Client: The target is a bacterial HTH domain antitoxin: MFNKIIIEYPDTLPDLLQESPEEFEREAKMAMAVKLFELKRISSGIAAEMVGMDRVSFLFELHRYGVEMINMESEELASNLENA

The starting minibinder is: SIEDTLLELQFTVDAKDGKEAVKKAVEKIKKGFKNEPVLSSLDPEEMAKNVGSGDKQAAEKEADGFRITVLVERDKESPNPNRWLAWLVVEKL

Modelled complex:
Amino acid sequence: MFNKIIIEYPDTLPDLLQESPEEFEREAKMAMAVKLFELKRISSGIAAEMVGMDRVSFLFELHRYGVEMINMESEELASNLENA
Amino acid sequence: SIEDTLLELQFTVDAKDGKEAVKKAVEKIKKGFKNEPVLSSLDPEEMAKNVGSGDKQAAEKEADGFRITVLVERDKESPNPNRWLAWLVVEKL
Repeated sequence: MFNKIIIEYPDTLPDLLQESPEEFEREAKMAMAVKLFELKRISSGIAAEMVGMDRVSFLFELHRYGVEMINMESEELASNLENA
Repeated sequence: SIEDTLLELQFTVDAKDGKEAVKKAVEKIKKGFKNEPVLSSLDPEEMAKNVGSGDKQAAEKEADGFRITVLVERDKESPNPNRWLAWLVVEKL
């Protein structure tokens, strides 16, 4: 069972982003799901369901949507191990 | 601490296939988080037991009220054919 949100937006927005309206709407829904997940408001499973993806596929896409990730390069990881 | 934060970590490993990539990623995670029992107690072989050889693989475990997901993907942009991108995602259940 799903609910709907009706979002109005300027009709110039898809053209500004060089996207079709359908592409923009997909991107907007994904951005909402990702942000709610990042804020710990929903699980990865629910976020994935919102956008019609399986959970692992959703997690693979996170870096494309600006989710902040801690970079642990090989040098940094090795340094952490030596200092511990 | 892990209990207070969604942890999302990215790094690299070198491996021949997806199963080895998961094992090496878990080994790196264990070494990087020696003081975090839910991560330091992960078993690379157990995590990878059902992982395939393909270029995009994931493994997960639920423990101590957390879901731990390790994702690996072959880095096709790297000149090293054995380079993999890896991610650790930890979320509280």

Consultant: All the structures and outcomes here are a structural model's predictions, plausible but unconfirmed by experiment.

Client: What does E91L do on the binder's fourth strand?

Consultant: It ranks far lower than the start. The glutamate hydrogen-bonds to the backbone and side chain of target S44 and forms a salt bridge with target R55. Leucine's side chain can do neither, which probably explains why the variant has no reliable placement on the target.

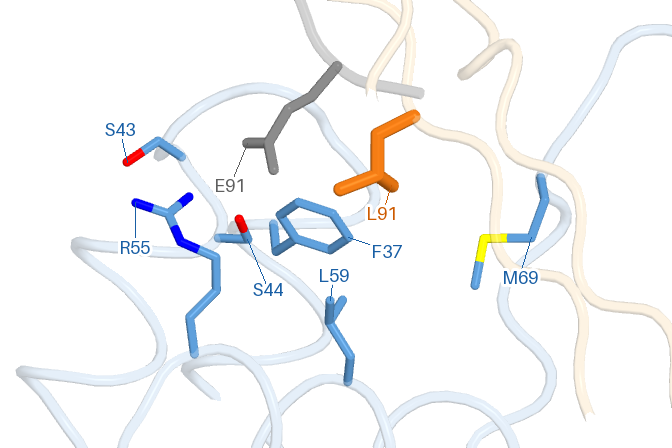
E91L near target S44 and R55, with the old side chain gray, the new one orange and target residues blue. Dashes in these pictures mark polar contacts in a single prediction; the text follows the consensus of the predictions, so the two can differ.

Client: And E8D, on the first strand?

Consultant: The ranking barely moves. E8 lies against target M69 and makes a backbone hydrogen bond to target I70; the shorter aspartate meets target H63 instead. The binder shifts, losing Q10's backbone bonds to target I70 and M72, while its F33 reaches target L77, perhaps compensating.

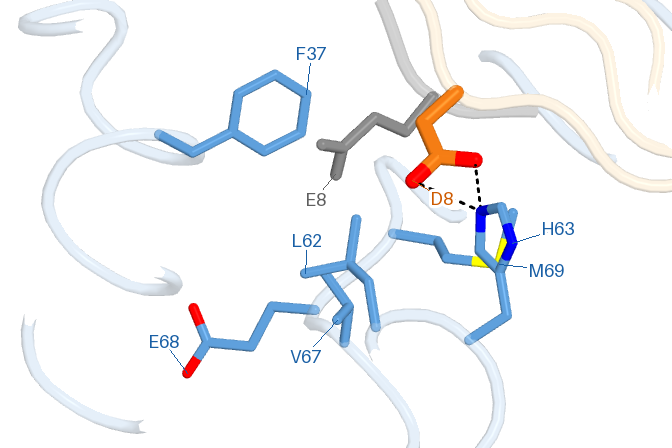
E8D with target H63 and M69.

Client: What about K56V, on the second strand?

Consultant: This variant ranks lower. Lysine rests against target F60, and with valine the complex cannot be modelled with confidence. Lysine's long hydrocarbon stem may suit that aromatic ring better.

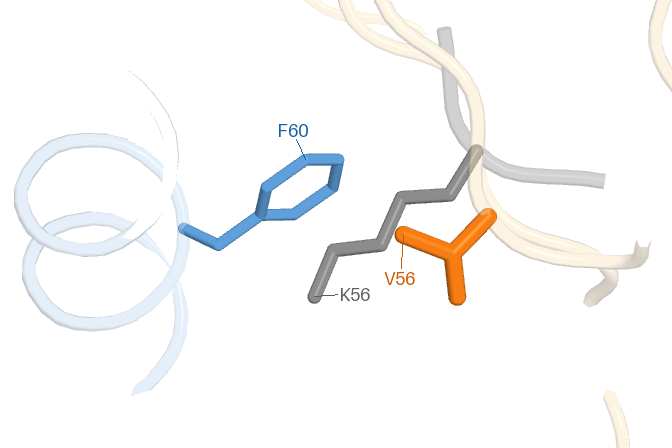
K56V beside target F60.

Client: How does E8L fare?

Consultant: It ranks far higher and becomes the best design so far. The backbone bond to target I70 stays, and binder T12 gains a hydrogen bond to target E73. Removing a charge near nonpolar target F37, V67 and M69 may help, but steady packing on M69 is lost, so the contacts explain the gain only partly.

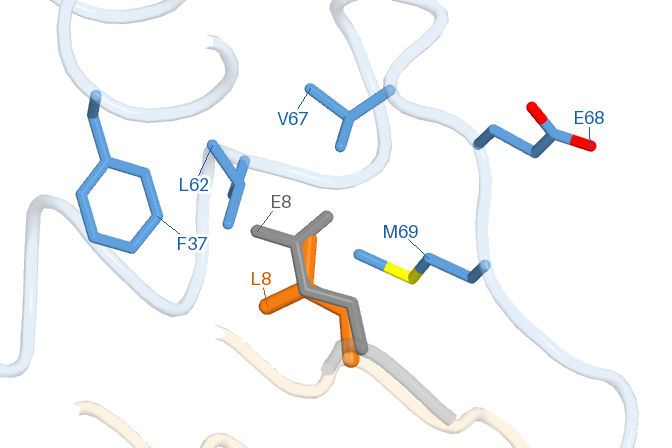
E8L among target F37, V67 and M69.

Client: With E8L carried forward, what does the neighboring L7F do?

Consultant: It ranks about level. Phenylalanine leans on target I70, which leucine only grazes, and binder K28 meets target M72, while binder E91 loses its salt bridge to target R55. The change is not kept.

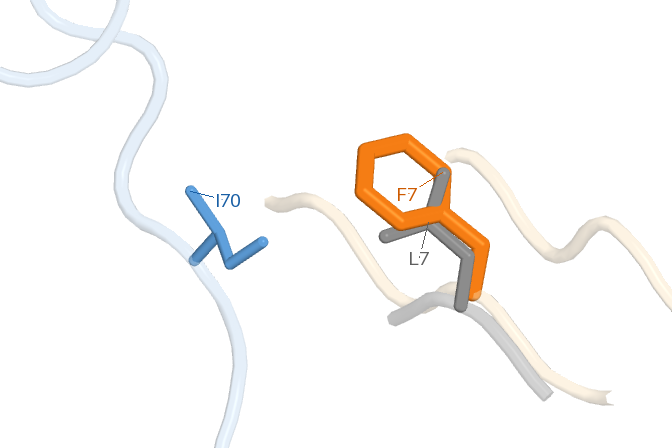
L7F beside target I70.

Client: And R67F, on the third strand?

Consultant: There is no real difference in rank. Arginine puts a positive charge near target R55, whereas phenylalanine packs against that residue, and binder L8 picks up target F37. The apparent repulsion seems to cost little.

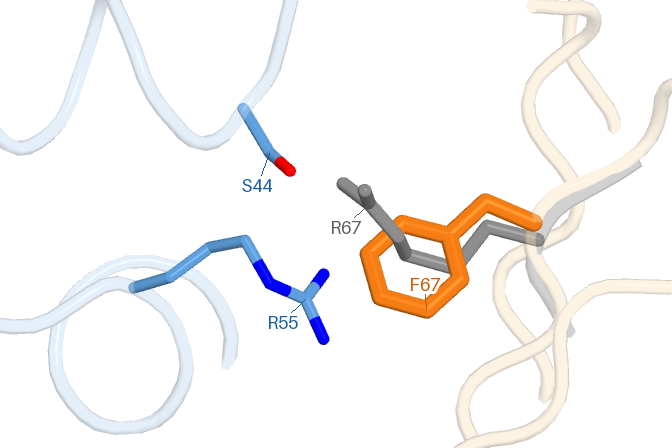
R67F with target S44 and R55.

Client: What about L71F on that strand?

Consultant: That ranks lower. Both side chains contact target L59 and F60, and binder L8 adds target F37, so the contacts give no clear cause. The rigid ring may fit this patch less comfortably.

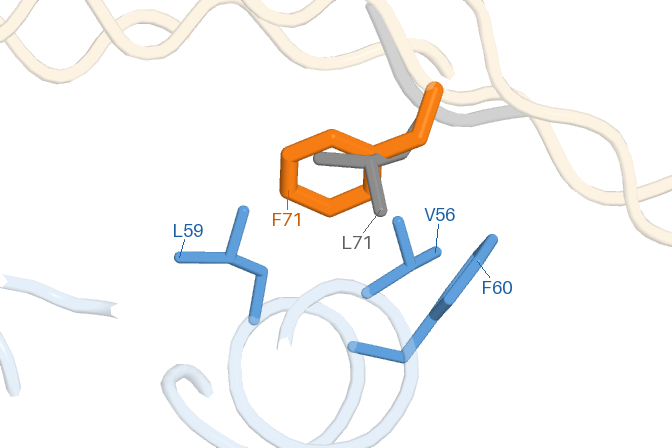
L71F with target V56, L59 and F60.

Client: How does L6I, on the first strand, compare?

Consultant: It ranks lower than the best design so far. Leucine touches target F37, E38 and K40, but isoleucine misses E38. Both are hydrophobic and equal in size, so where the side chain branches probably matters.

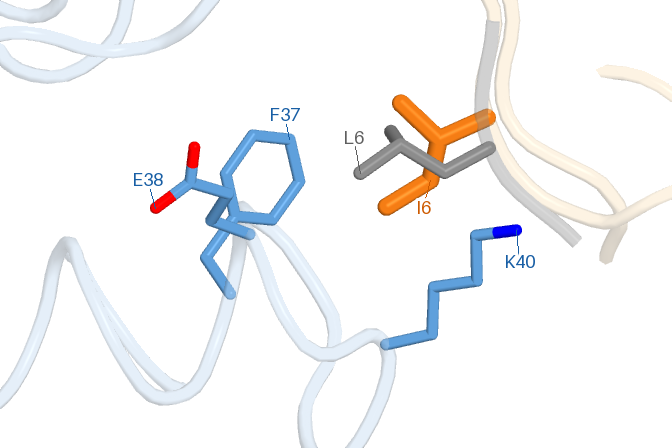
L6I with target F37, E38 and K40.

Client: And L9D, further along?

Consultant: The variant ranks lower. Leucine sits against target I70 and M72, while aspartate moves to target M69 and N71 and makes a backbone bond to I70. Binder L6 also abandons its three partners for target I70. A charge may be unwelcome against those nonpolar side chains, pushing the strand out of position.

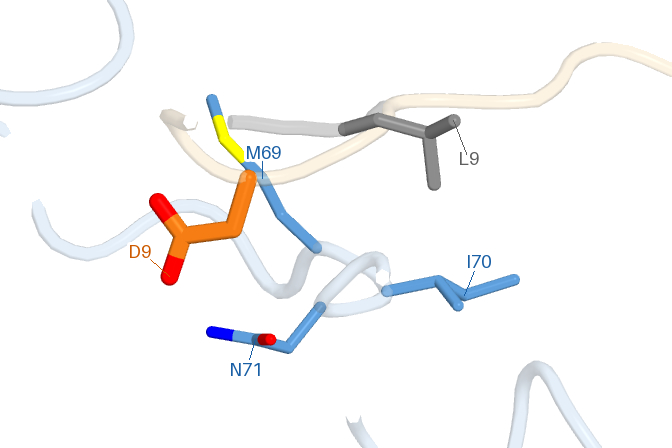
L9D with target M69, I70 and N71, the old binder overlaid on the new pose.

Client: What happens with W87Y, on the fourth strand?

Consultant: Its rank is much the same. Tryptophan covers target F60, H63 and M69, while the smaller tyrosine only brushes the latter two. The binder's own E73 comes against target F60, possibly making up the difference.

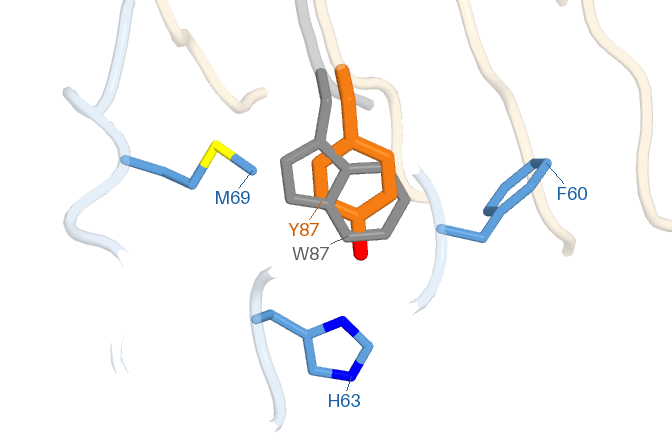
W87Y with target F60, H63 and M69.

Client: Back at position 8, what does L8K do?

Consultant: Lysine ranks lower than leucine. It keeps the backbone bond to target I70, adds a salt bridge to target E38 and contacts target V67 and M69. The cost of partly burying a charge may outweigh these additions, which also fits the results for glutamate and aspartate.

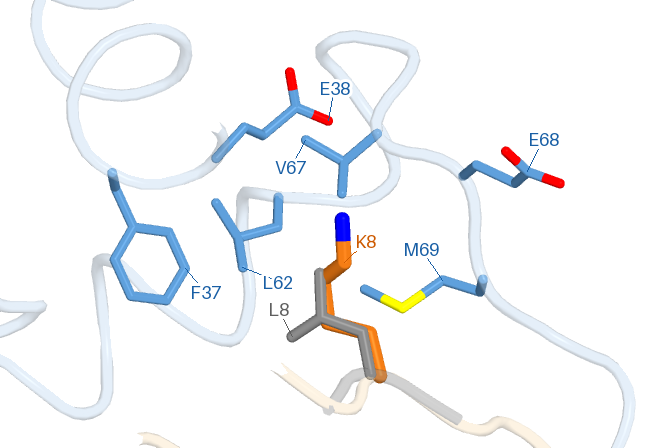
L8K among target E38, V67 and M69.

Client: And T12K, on the same strand?

Consultant: It leaves the ranking about where it is. Threonine's hydrogen bonds to target E73 disappear, and lysine finds no lasting partner despite that nearby negative charge. A new salt bridge from binder D4 to target K40 may offset the loss.

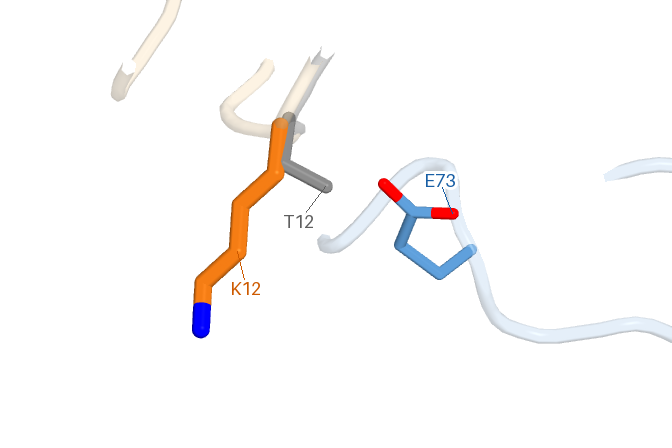
T12K beside target E73.

Client: What about K28H, in the binder's first helix?

Consultant: The two rank about equally. Lysine's salt bridge with target E73 gives way to histidine touching target M72 and hydrogen-bonding to its backbone, while binder A58 leaves target V56. It looks like an even trade.

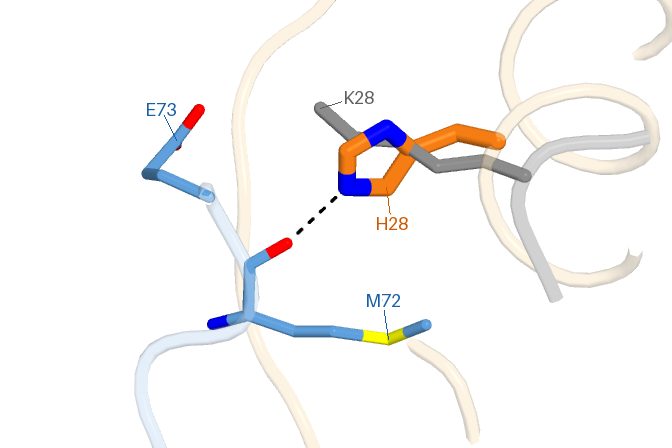
K28H with target M72 and E73.

Client: And K31R in that helix?

Consultant: The rank holds steady. Lysine only skims target E82, and arginine, with the same charge, makes no persistent contact, so little seems to be at stake.

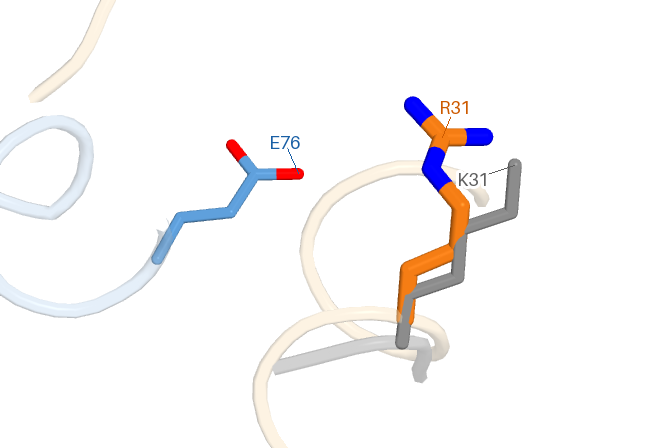
K31R near target E76.

Client: How does K56V fare with E8L present?

Consultant: It ranks lower here too. This time valine keeps the contact with target F60, and binder K28 gains target M72. The contacts don't explain the drop, though a short, branched side chain may cover the ring less well.

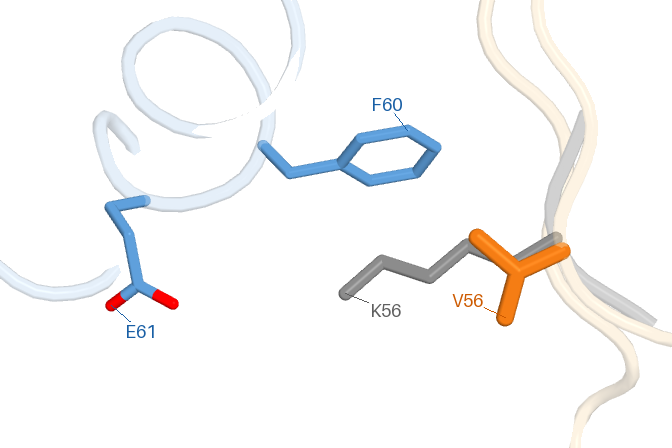
K56V with target F60 and E61.

Client: What does K34N do, in a binder loop?

Consultant: It ranks about the same. Neither residue engages the target consistently, so this is probably a swap between polar side chains facing solvent.

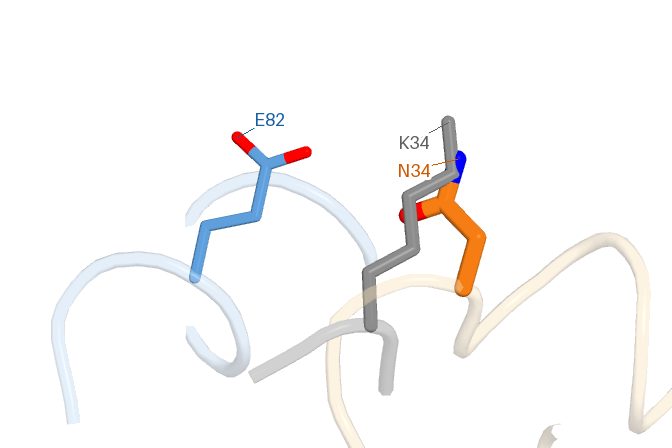
K34N near target E82.

Client: And L9A, on the first strand?

Consultant: It ranks higher, becoming the best design so far. Alanine still touches target I70 and M72, binder L7 settles onto I70, and binder D4 forms a salt bridge with target K40. Meanwhile binder T69 and E91 lose their polar links to target R55, and binder A58 leaves target V56. A small nonpolar residue may let the strand seat better, without the charge that aspartate brings.

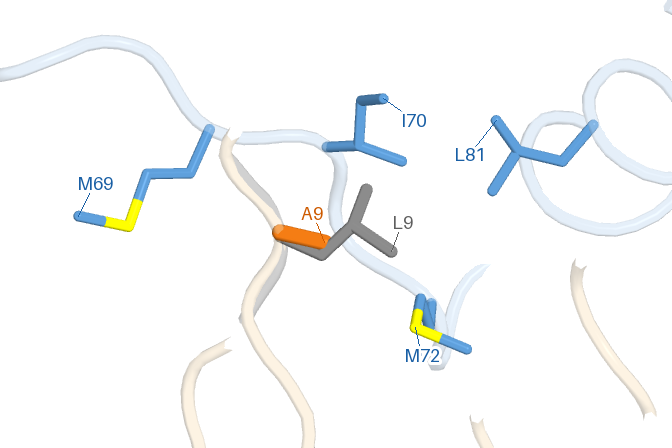
L9A with target I70, M72 and L81.

Client: With L9A also kept, what does E91R do?

Consultant: That variant ranks far lower. Glutamate's hydrogen bonds to target S44 give way to a bond to the backbone of target I42, and binder D4 loses its salt bridge. Leucine and arginine both forfeit S44, whereas L9A improves without the R55 salt bridge, so S44 looks like the more important partner.

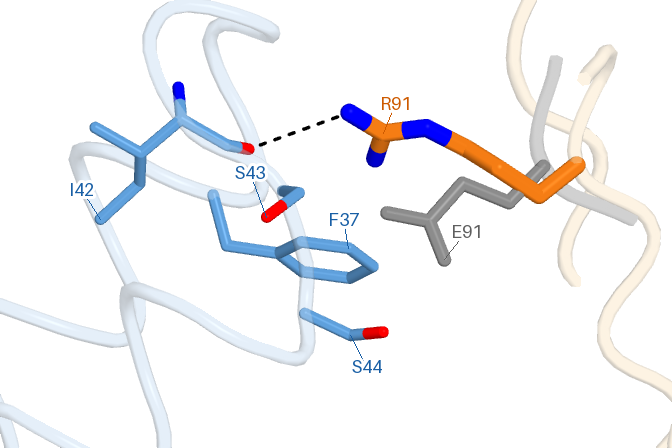
E91R with target I42, S43 and S44.

Client: Which design is best overall?

Consultant: E8L+L9A, which ranks far higher than the start and has a confidently predicted interface: SIEDTLLLAQFTVDAKDGKEAVKKAVEKIKKGFKNEPVLSSLDPEEMAKNVGSGDKQAAEKEADGFRITVLVERDKESPNPNRWLAWLVVEKL

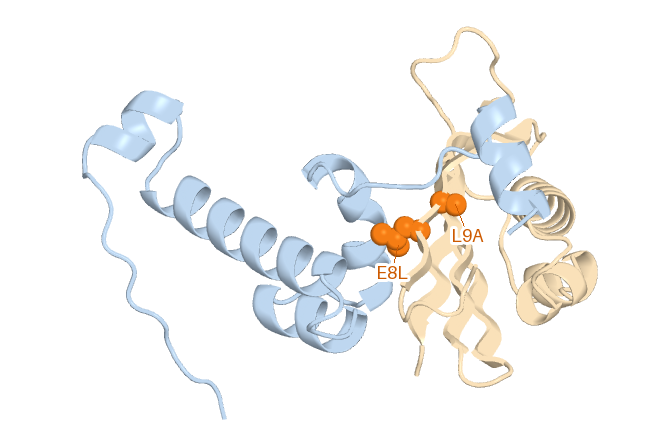
The final complex, with the target pale blue, the binder pale orange and the E8L+L9A side chains as orange spheres.

Client: So what does this target want from a binder?

Consultant: The predictions favor a first strand that pairs with target I70 and M72 through the backbone of binder positions 8 and 10. They prefer leucine to a charged residue at 8, a small nonpolar alanine at 9, and leucine at 6 against target F37, E38 and K40.

Across the sheet, they favor the long lysine at binder position 56 and leucine at 71, which join binder T69, W87 and V89 over target L59 and F60. Binder position 91 appears to need glutamate's hydrogen bonds to target S44. Binder positions 7, 12, 28, 31, 34, 67 and 87 each tolerate the one change tried.

The predictions argue against isoleucine at 6, lysine at 8, aspartate at 9, valine at 56, phenylalanine at 71 and, above all, leucine or arginine at 91.